# Varying a minibinder against a molybdopterin synthase subunit

The target is the molybdopterin synthase sulfur carrier subunit from Pyrenophora tritici-repentis.

Target sequence: MAPGKAPAGHFSILYFAAASTFTGKTSEHLPAPVRARHVFTMLEERYPGIGDKVLSSCAVTVNLEYVDIGEEDAEQQIEEGDEVAIIPPVSSG

Starting binder: SMSELAYQIDVLRRIKENVGRKIEKIKAENAGDDSPAIRAKLEKQKSKFNAAADIIRDLEPLQ

The two are predicted to dock like this:
């Protein structure tokens, strides 16, 4: 079953690899709308330390498309019903 | 759950496909251009492609 449909006023976020480990979740719903650059701020508030330990090395998608949070795509608005994915690199062991 | 795992793999596959198309577009638009700038642009996209592919590889055996 896919993650539950986000409630009104929320977007869905998917956590992969180290992001899932750090948050203890595979997904959740977060308040929308929000600018893409502020998603990392929202995550740091909820999960202290995630910025340095996970987000600094991760890629981010919005609705299946990679965005550059710290660059030209930082002002992209994430709306109710959007899906964000946090995709850190995977270490081979 | 199995349906949640299948959904996650599907999301990653779609992301990987989108990046693959972007890589091919960059190659087509810059055919014959082997400059450092183009190589860096392609490597950035290949890294994104590989990140998704690596996670898929880790998740698929769990299905």
């Amino acid at each position: 079953m896919a993650p539950g449909k986000a409630p009104a006023g929320h977007f869905s976020i998917l956590y992969f690899a180290a992001a899932s480990t750090f948050t203890g979740k595979t997904s959740e719903h977060l308040p929308a709308p929000v600018r893409a650059r502020h998603v990392f701020t929202m995550l740091e508030e909820r999960y202290p330390g995630i910025g340095d330990k996970v987000l600094s090395s991760c890629a981010v998608t919005v609705n299946l498309e990679y965005v550059d949070i710290g660059e030209e795509d930082a002002e992209q608005q994430i709306e109710e019903g959007d899906e964000v994915a946090i995709i850190p690199p995977v270490s081979s062991g | 759950s199995m349906s949640e795992l299948a959904y996650q793999i599907d999301v990653l596959r779609r992301i990987k496909e989108n990046v693959g198309r972007k890589i091919e577009k960059i190659k087509a638009e810059n055919a014959g251009d082997d400059s450092p700038a183009i190589r860096a642009k392609l490597e950035k996209q290949k890294s994104k492609f590989n990140a998704a592919a690596d996670i898929i590889r880790d998740l698929e055996p769990l299905q």

All structures and binding changes here come from a model's prediction of each variant's interface, not from measurement.

1. What does Y7M+V11Y+N18I do to the starting binder? Computed binding goes down sharply. On the binder's first helix, M7 loses tyrosine's hydrogen bond to target E83, and I18 loses asparagine's bonds to target E65 and the L64 backbone. The larger Y11 reaches beyond target L14 to F16, T61, L64 and A85. Lost polar bonds or crowding could be responsible, but the three changes cannot be separated. The start remains the running best.

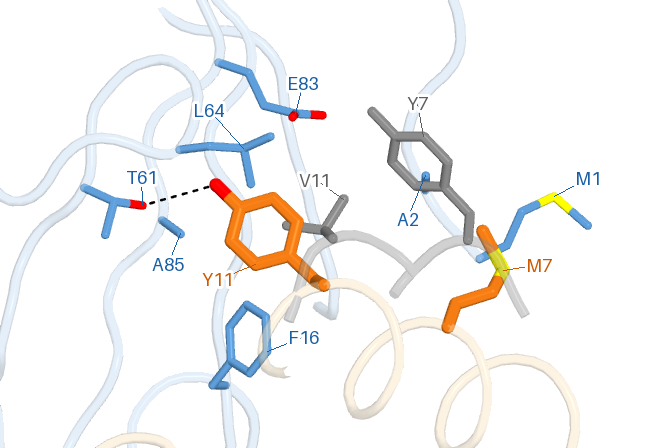
V11Y and Y7M, with old side chains gray, new ones orange, and target residues, including M1, F16, T61 and E83, blue. In every panel, a dashed line is a polar contact in that particular model; the text follows the consensus of the predictions, so the two can differ.

2. How does E43A+K48H fare? It outperforms the start in silico and becomes the running best. On the second helix, H48 keeps lysine's packing and backbone hydrogen bond with target Y66 but gives up the salt bridge to target D68. Position 43 has no lasting target contact either way. A compact ring may suit the neighboring tyrosine, though neither change is tested alone.

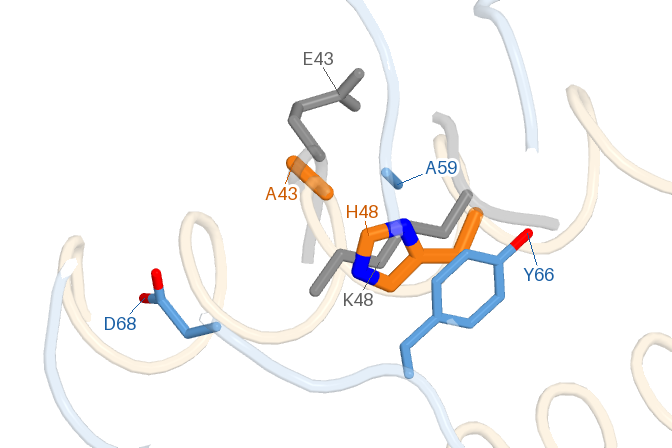
K48H and E43A, shown with target A59, Y66 and D68.

3. What happens with A51D+I55V? The pair is predicted to be tolerated, with no gain, and is not kept. On the second helix, D51 loses alanine's contact with target P89. The smaller V55 still rests against target F16 and also meets V90, which suggests some freedom in side-chain size here.

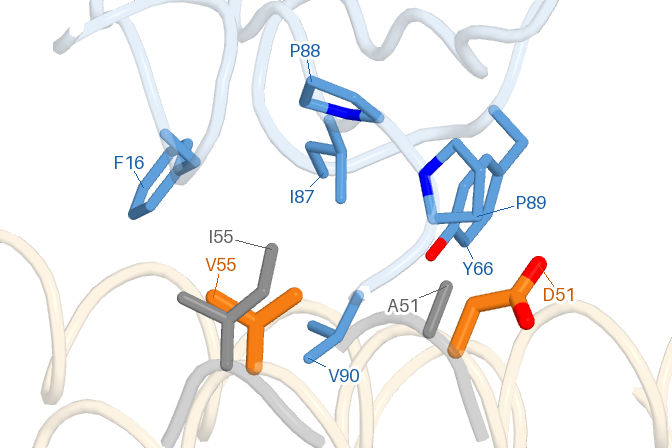
I55V and A51D near target F16, P89 and V90.

4. How does L12F compare with the running best? The modelled interaction gets much weaker, so leucine stays. On the first helix, L12 lies against target F16. Phenylalanine keeps that contact and adds target I87, but binder Q8 loses its hydrogen bonds to the target backbone at Y15 and T26. The rigid ring may be too bulky to fit without disturbing its neighbors.

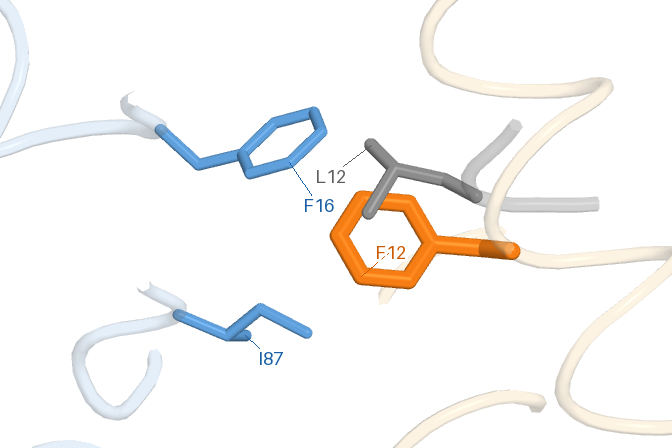
L12F beside target F16 and I87.

5. What is the effect of Q8R+R14Q+L42I? Computed binding holds about level, and the running best stands. Like glutamine, R8 bonds to the target backbone at Y15 and T26 and lies against F16 and T26. Q14 preserves arginine's contact with target L64, while position 42 stays out of the interface. The new side chains appear to do much the same jobs as the old.

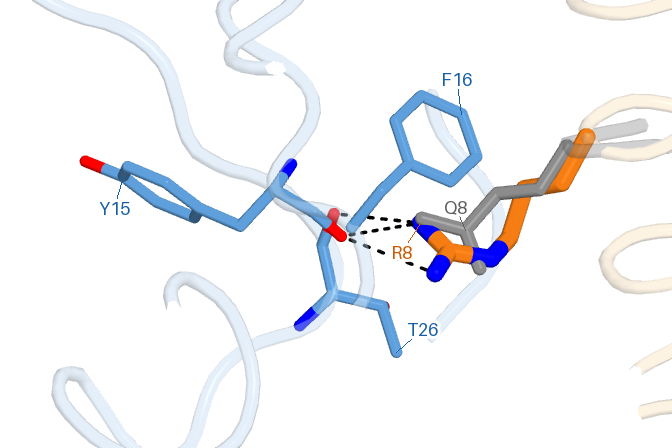
Q8R with target Y15, F16 and T26.

6. What follows from N18Y? This design is expected to be a weaker binder and is set aside. Tyrosine still hydrogen-bonds to target E65 but loses asparagine's bond to the target L64 backbone. The salt bridge between binder K44 and target D68 also disappears, so accommodating the large ring may shift the wider interface.

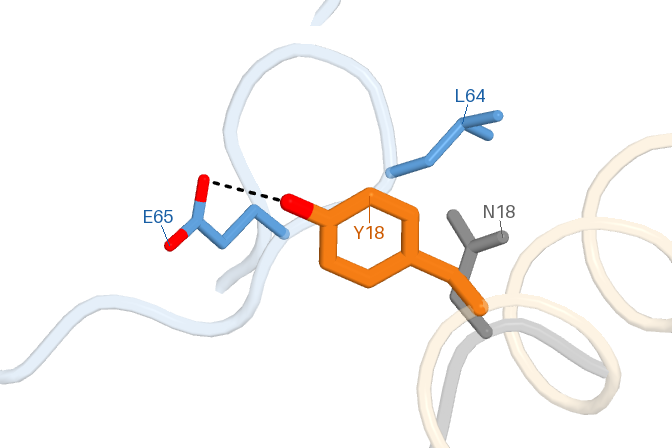
N18Y beside target L64 and E65.

7. Does S3A+I26T+P61A alter the prediction? The modelled interaction is about as strong as before, and none of the changes is kept. Near the binder's N-terminus, A3 touches target M1, where serine had no consistent partner in the running best. Binder positions 26 and 61 make no steady target contact before or after, which fits the flat result.

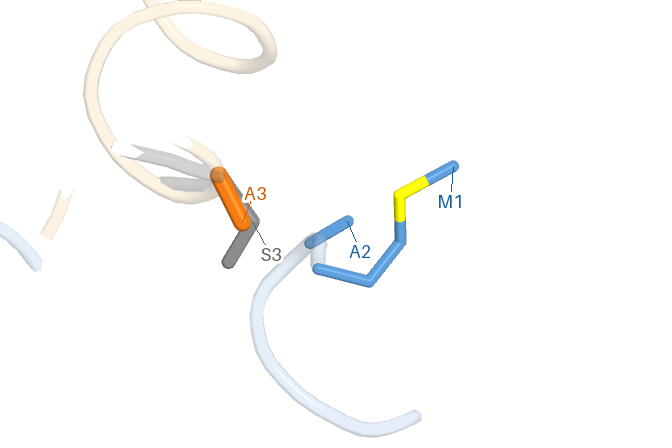
S3A near target M1 and A2.

8. What does A52V do? It is predicted to be slightly advantageous and joins the running best. On the second helix, alanine only grazes target Y66, whereas valine brushes both Y66 and I87. Its two extra methyl groups may fill a little space by this hydrophobic surface, although the contacts are light.

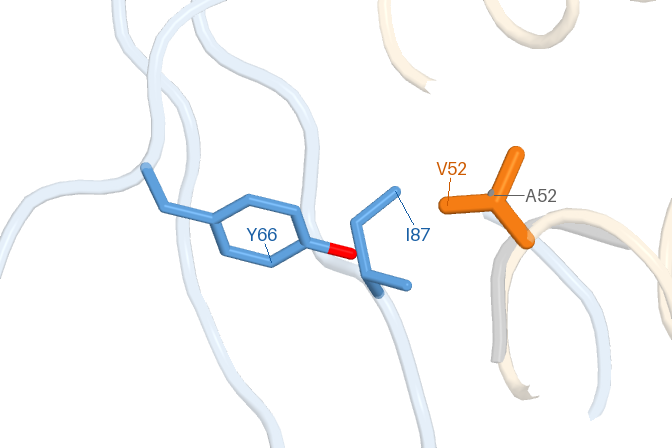
A52V with target Y66 and I87.

9. How does N18V fare? Computed binding hardly moves, and N18 is retained. Valine gives up the hydrogen bonds to target E65 and the L64 backbone, and only skims those residues. The bonds therefore look dispensable, making bulk a likelier explanation for tyrosine's result than a missing bond.

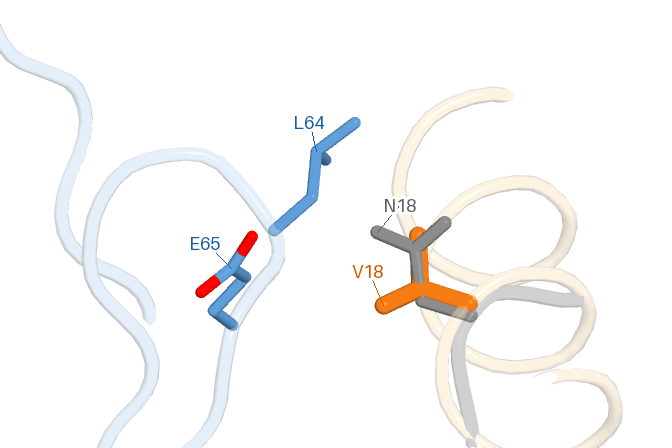
N18V beside target L64 and E65.

10. What comes of S3A+E24M+L42I? It roughly matches the running best in silico and is not carried forward. A3 trades serine's hydrogen bond to the target M1 backbone for packing against the same residue, perhaps an even exchange. Binder positions 24 and 42 have no regular target partner in either form.

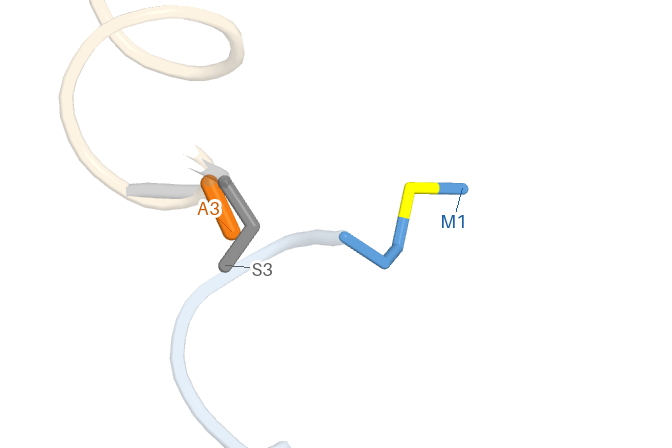
S3A next to target M1.

11. How does Q8R+K22R+L42I compare? Computed binding goes up slightly, and all three changes enter the running best. R8 bonds to the target backbone at both Y15 and T26, where Q8 at this stage holds only T26. R22 gains a contact with target Y66 that lysine lacked, and I42 remains off the interface. Arginine's flat, charged tip often suits aromatic rings. Since Q8R and L42I also appear in the neutral design 5, K22R is a plausible contributor, but no design isolates it.

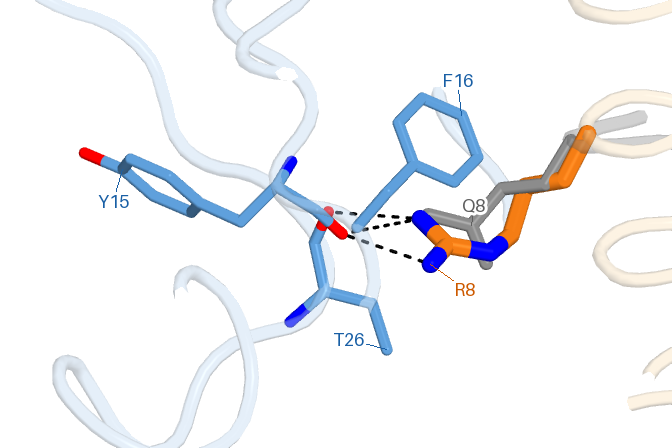
Q8R alongside target Y15, F16 and T26.

12. What happens with R14L+I15E? The pair is predicted to be damaging and is dropped. L14 maintains the contact with target L64. In the middle of the first helix, however, I15 touches target T61, L64 and I87, and glutamate retains only T61. Placing a charge against this largely nonpolar patch is the likely cost, though R14L may share the blame.

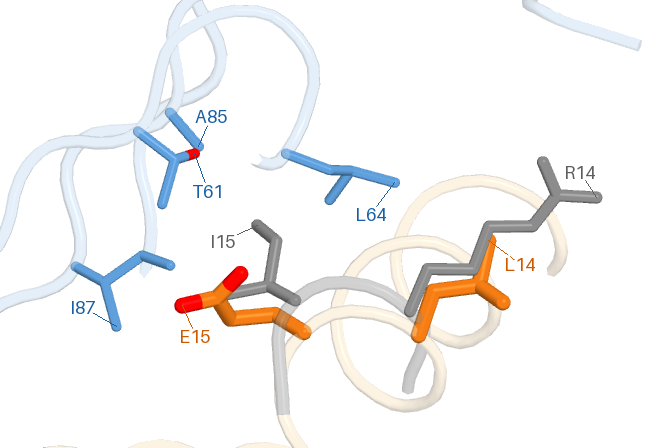
I15E and R14L with target T61, L64, A85 and I87.

13. Does V19I make a difference? Predicted binding is essentially unchanged, so V19 stays. In the running best this first-helix position has no persistent target contact, and isoleucine's extra carbon does not create one.

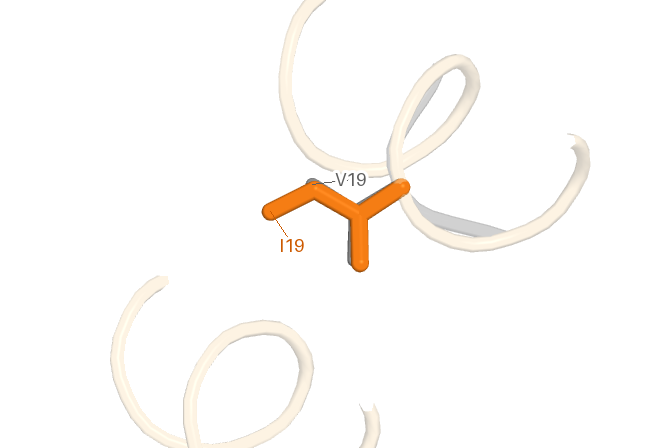
V19I, with no target residue close enough to be drawn.

14. What is the effect of K44R+A51D+I55V? The design is expected to bind about as well as the running best, which it does not replace. R44 loses lysine's salt bridge to target D68, while D51 settles against target P89, which alanine only grazed. V55 keeps target F16 but lets go of A17 and V90. These differences may be minor, or they may cancel.

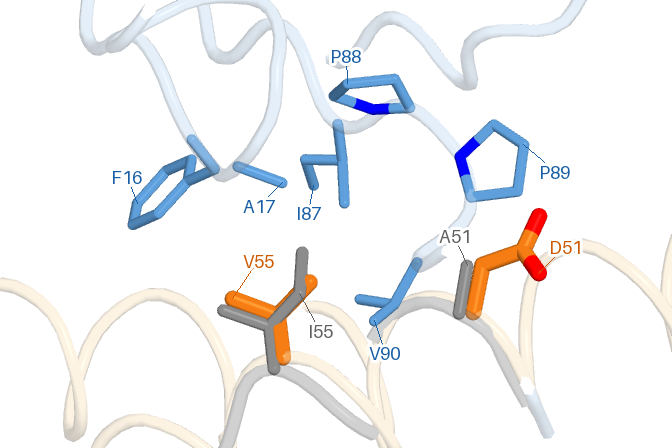
I55V and A51D near target F16, A17, P89 and V90.

15. What does E17I do? It is neutral in silico and is not adopted. Neither glutamate nor isoleucine engages the target from this first-helix position, so the added hydrophobic surface seems to have nothing to cover.

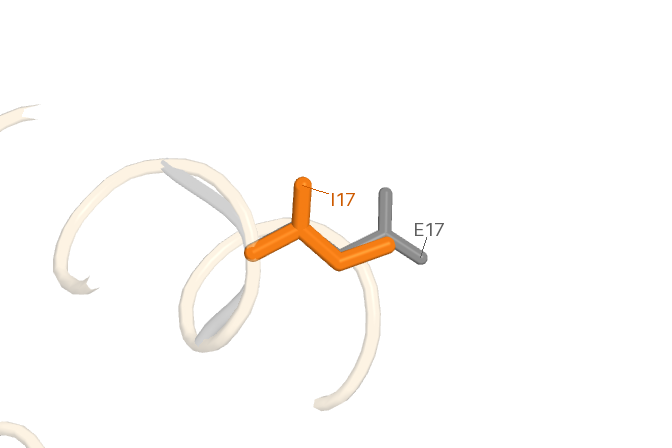
E17I, with no target residue near enough to show.

16. How does K44R+A51D+I55T fare? It is predicted to be tolerated, leaving the running best in place. R44 again gives up the salt bridge to target D68, and D51 now meets target P88 and P89. T55 loses target A17 and V90 but holds F16. Threonine branches like valine and isoleucine, so its shape may suffice despite the polar hydroxyl.

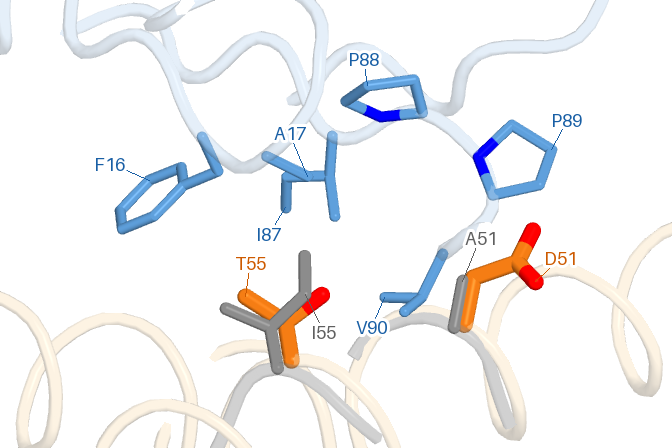
I55T and A51D near target F16, A17, P88, P89 and V90.

17. What follows from H48N? The modelled interaction gets slightly weaker, and H48 is kept. Histidine touches target A59 and Y66. N48 stays against Y66 and makes a backbone hydrogen bond to it, but no longer reaches A59. Binder R22 and Q45 also leave target Y66 as binder I15 and V19 move onto it. The histidine ring may fill this site a little better.

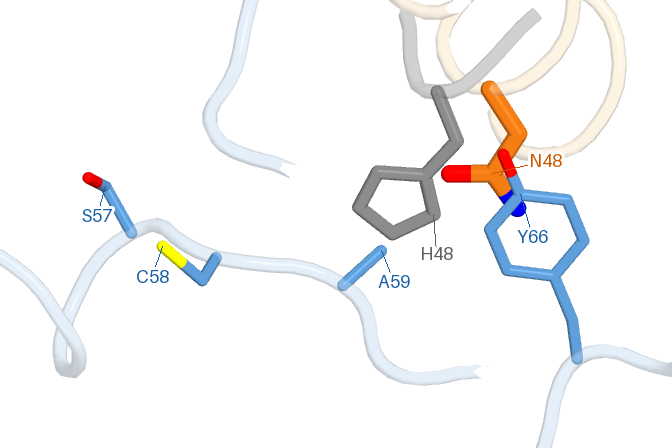
H48N with target S57, C58, A59 and Y66.

The best overall is design 11, which carries Q8R+K22R+L42I+E43A+K48H+A52V relative to the start. It far outperforms the starting binder in silico, and its interface is predicted with confidence.

Final sequence: SMSELAYRIDVLRRIKENVGRRIEKIKAENAGDDSPAIRAKIAKQKSHFNAVADIIRDLEPLQ

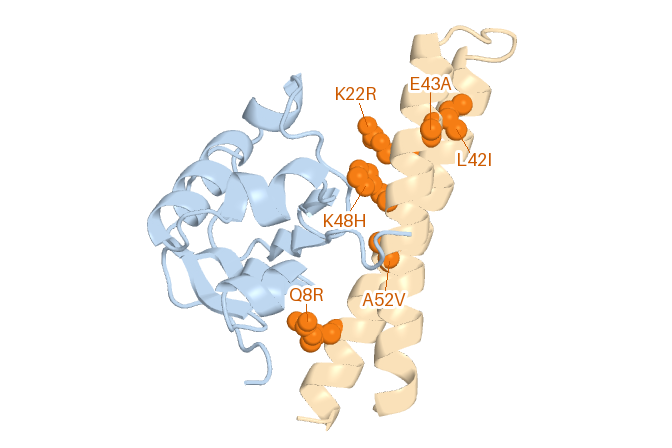
The final complex, with the target pale blue, the binder pale orange and side chains that differ from the start as orange spheres.

The predictions favor a binder that covers the target's hydrophobic surface with medium-sized aliphatic side chains: V11 on target L14, L12 on F16, I15 on T61, L64 and I87, and V52 by I87. Binder position 55 also covers target F16, and accepts isoleucine, valine or threonine in the combinations tried.

Around that core, the favored design places Y7 against target E83, arginine or glutamine at position 8 to bond with the target backbone, and H48 and R22 against target Y66. The hydrogen bonds of binder N18 and the salt bridge of binder K44 appear optional.

The predictions argue against large aromatic rings at binder positions 12 and 18 and, mildly, against asparagine at 48. With less certainty, because the changes come in groups, they also disfavor a negative charge at 15 and the combination Y7M+V11Y+N18I.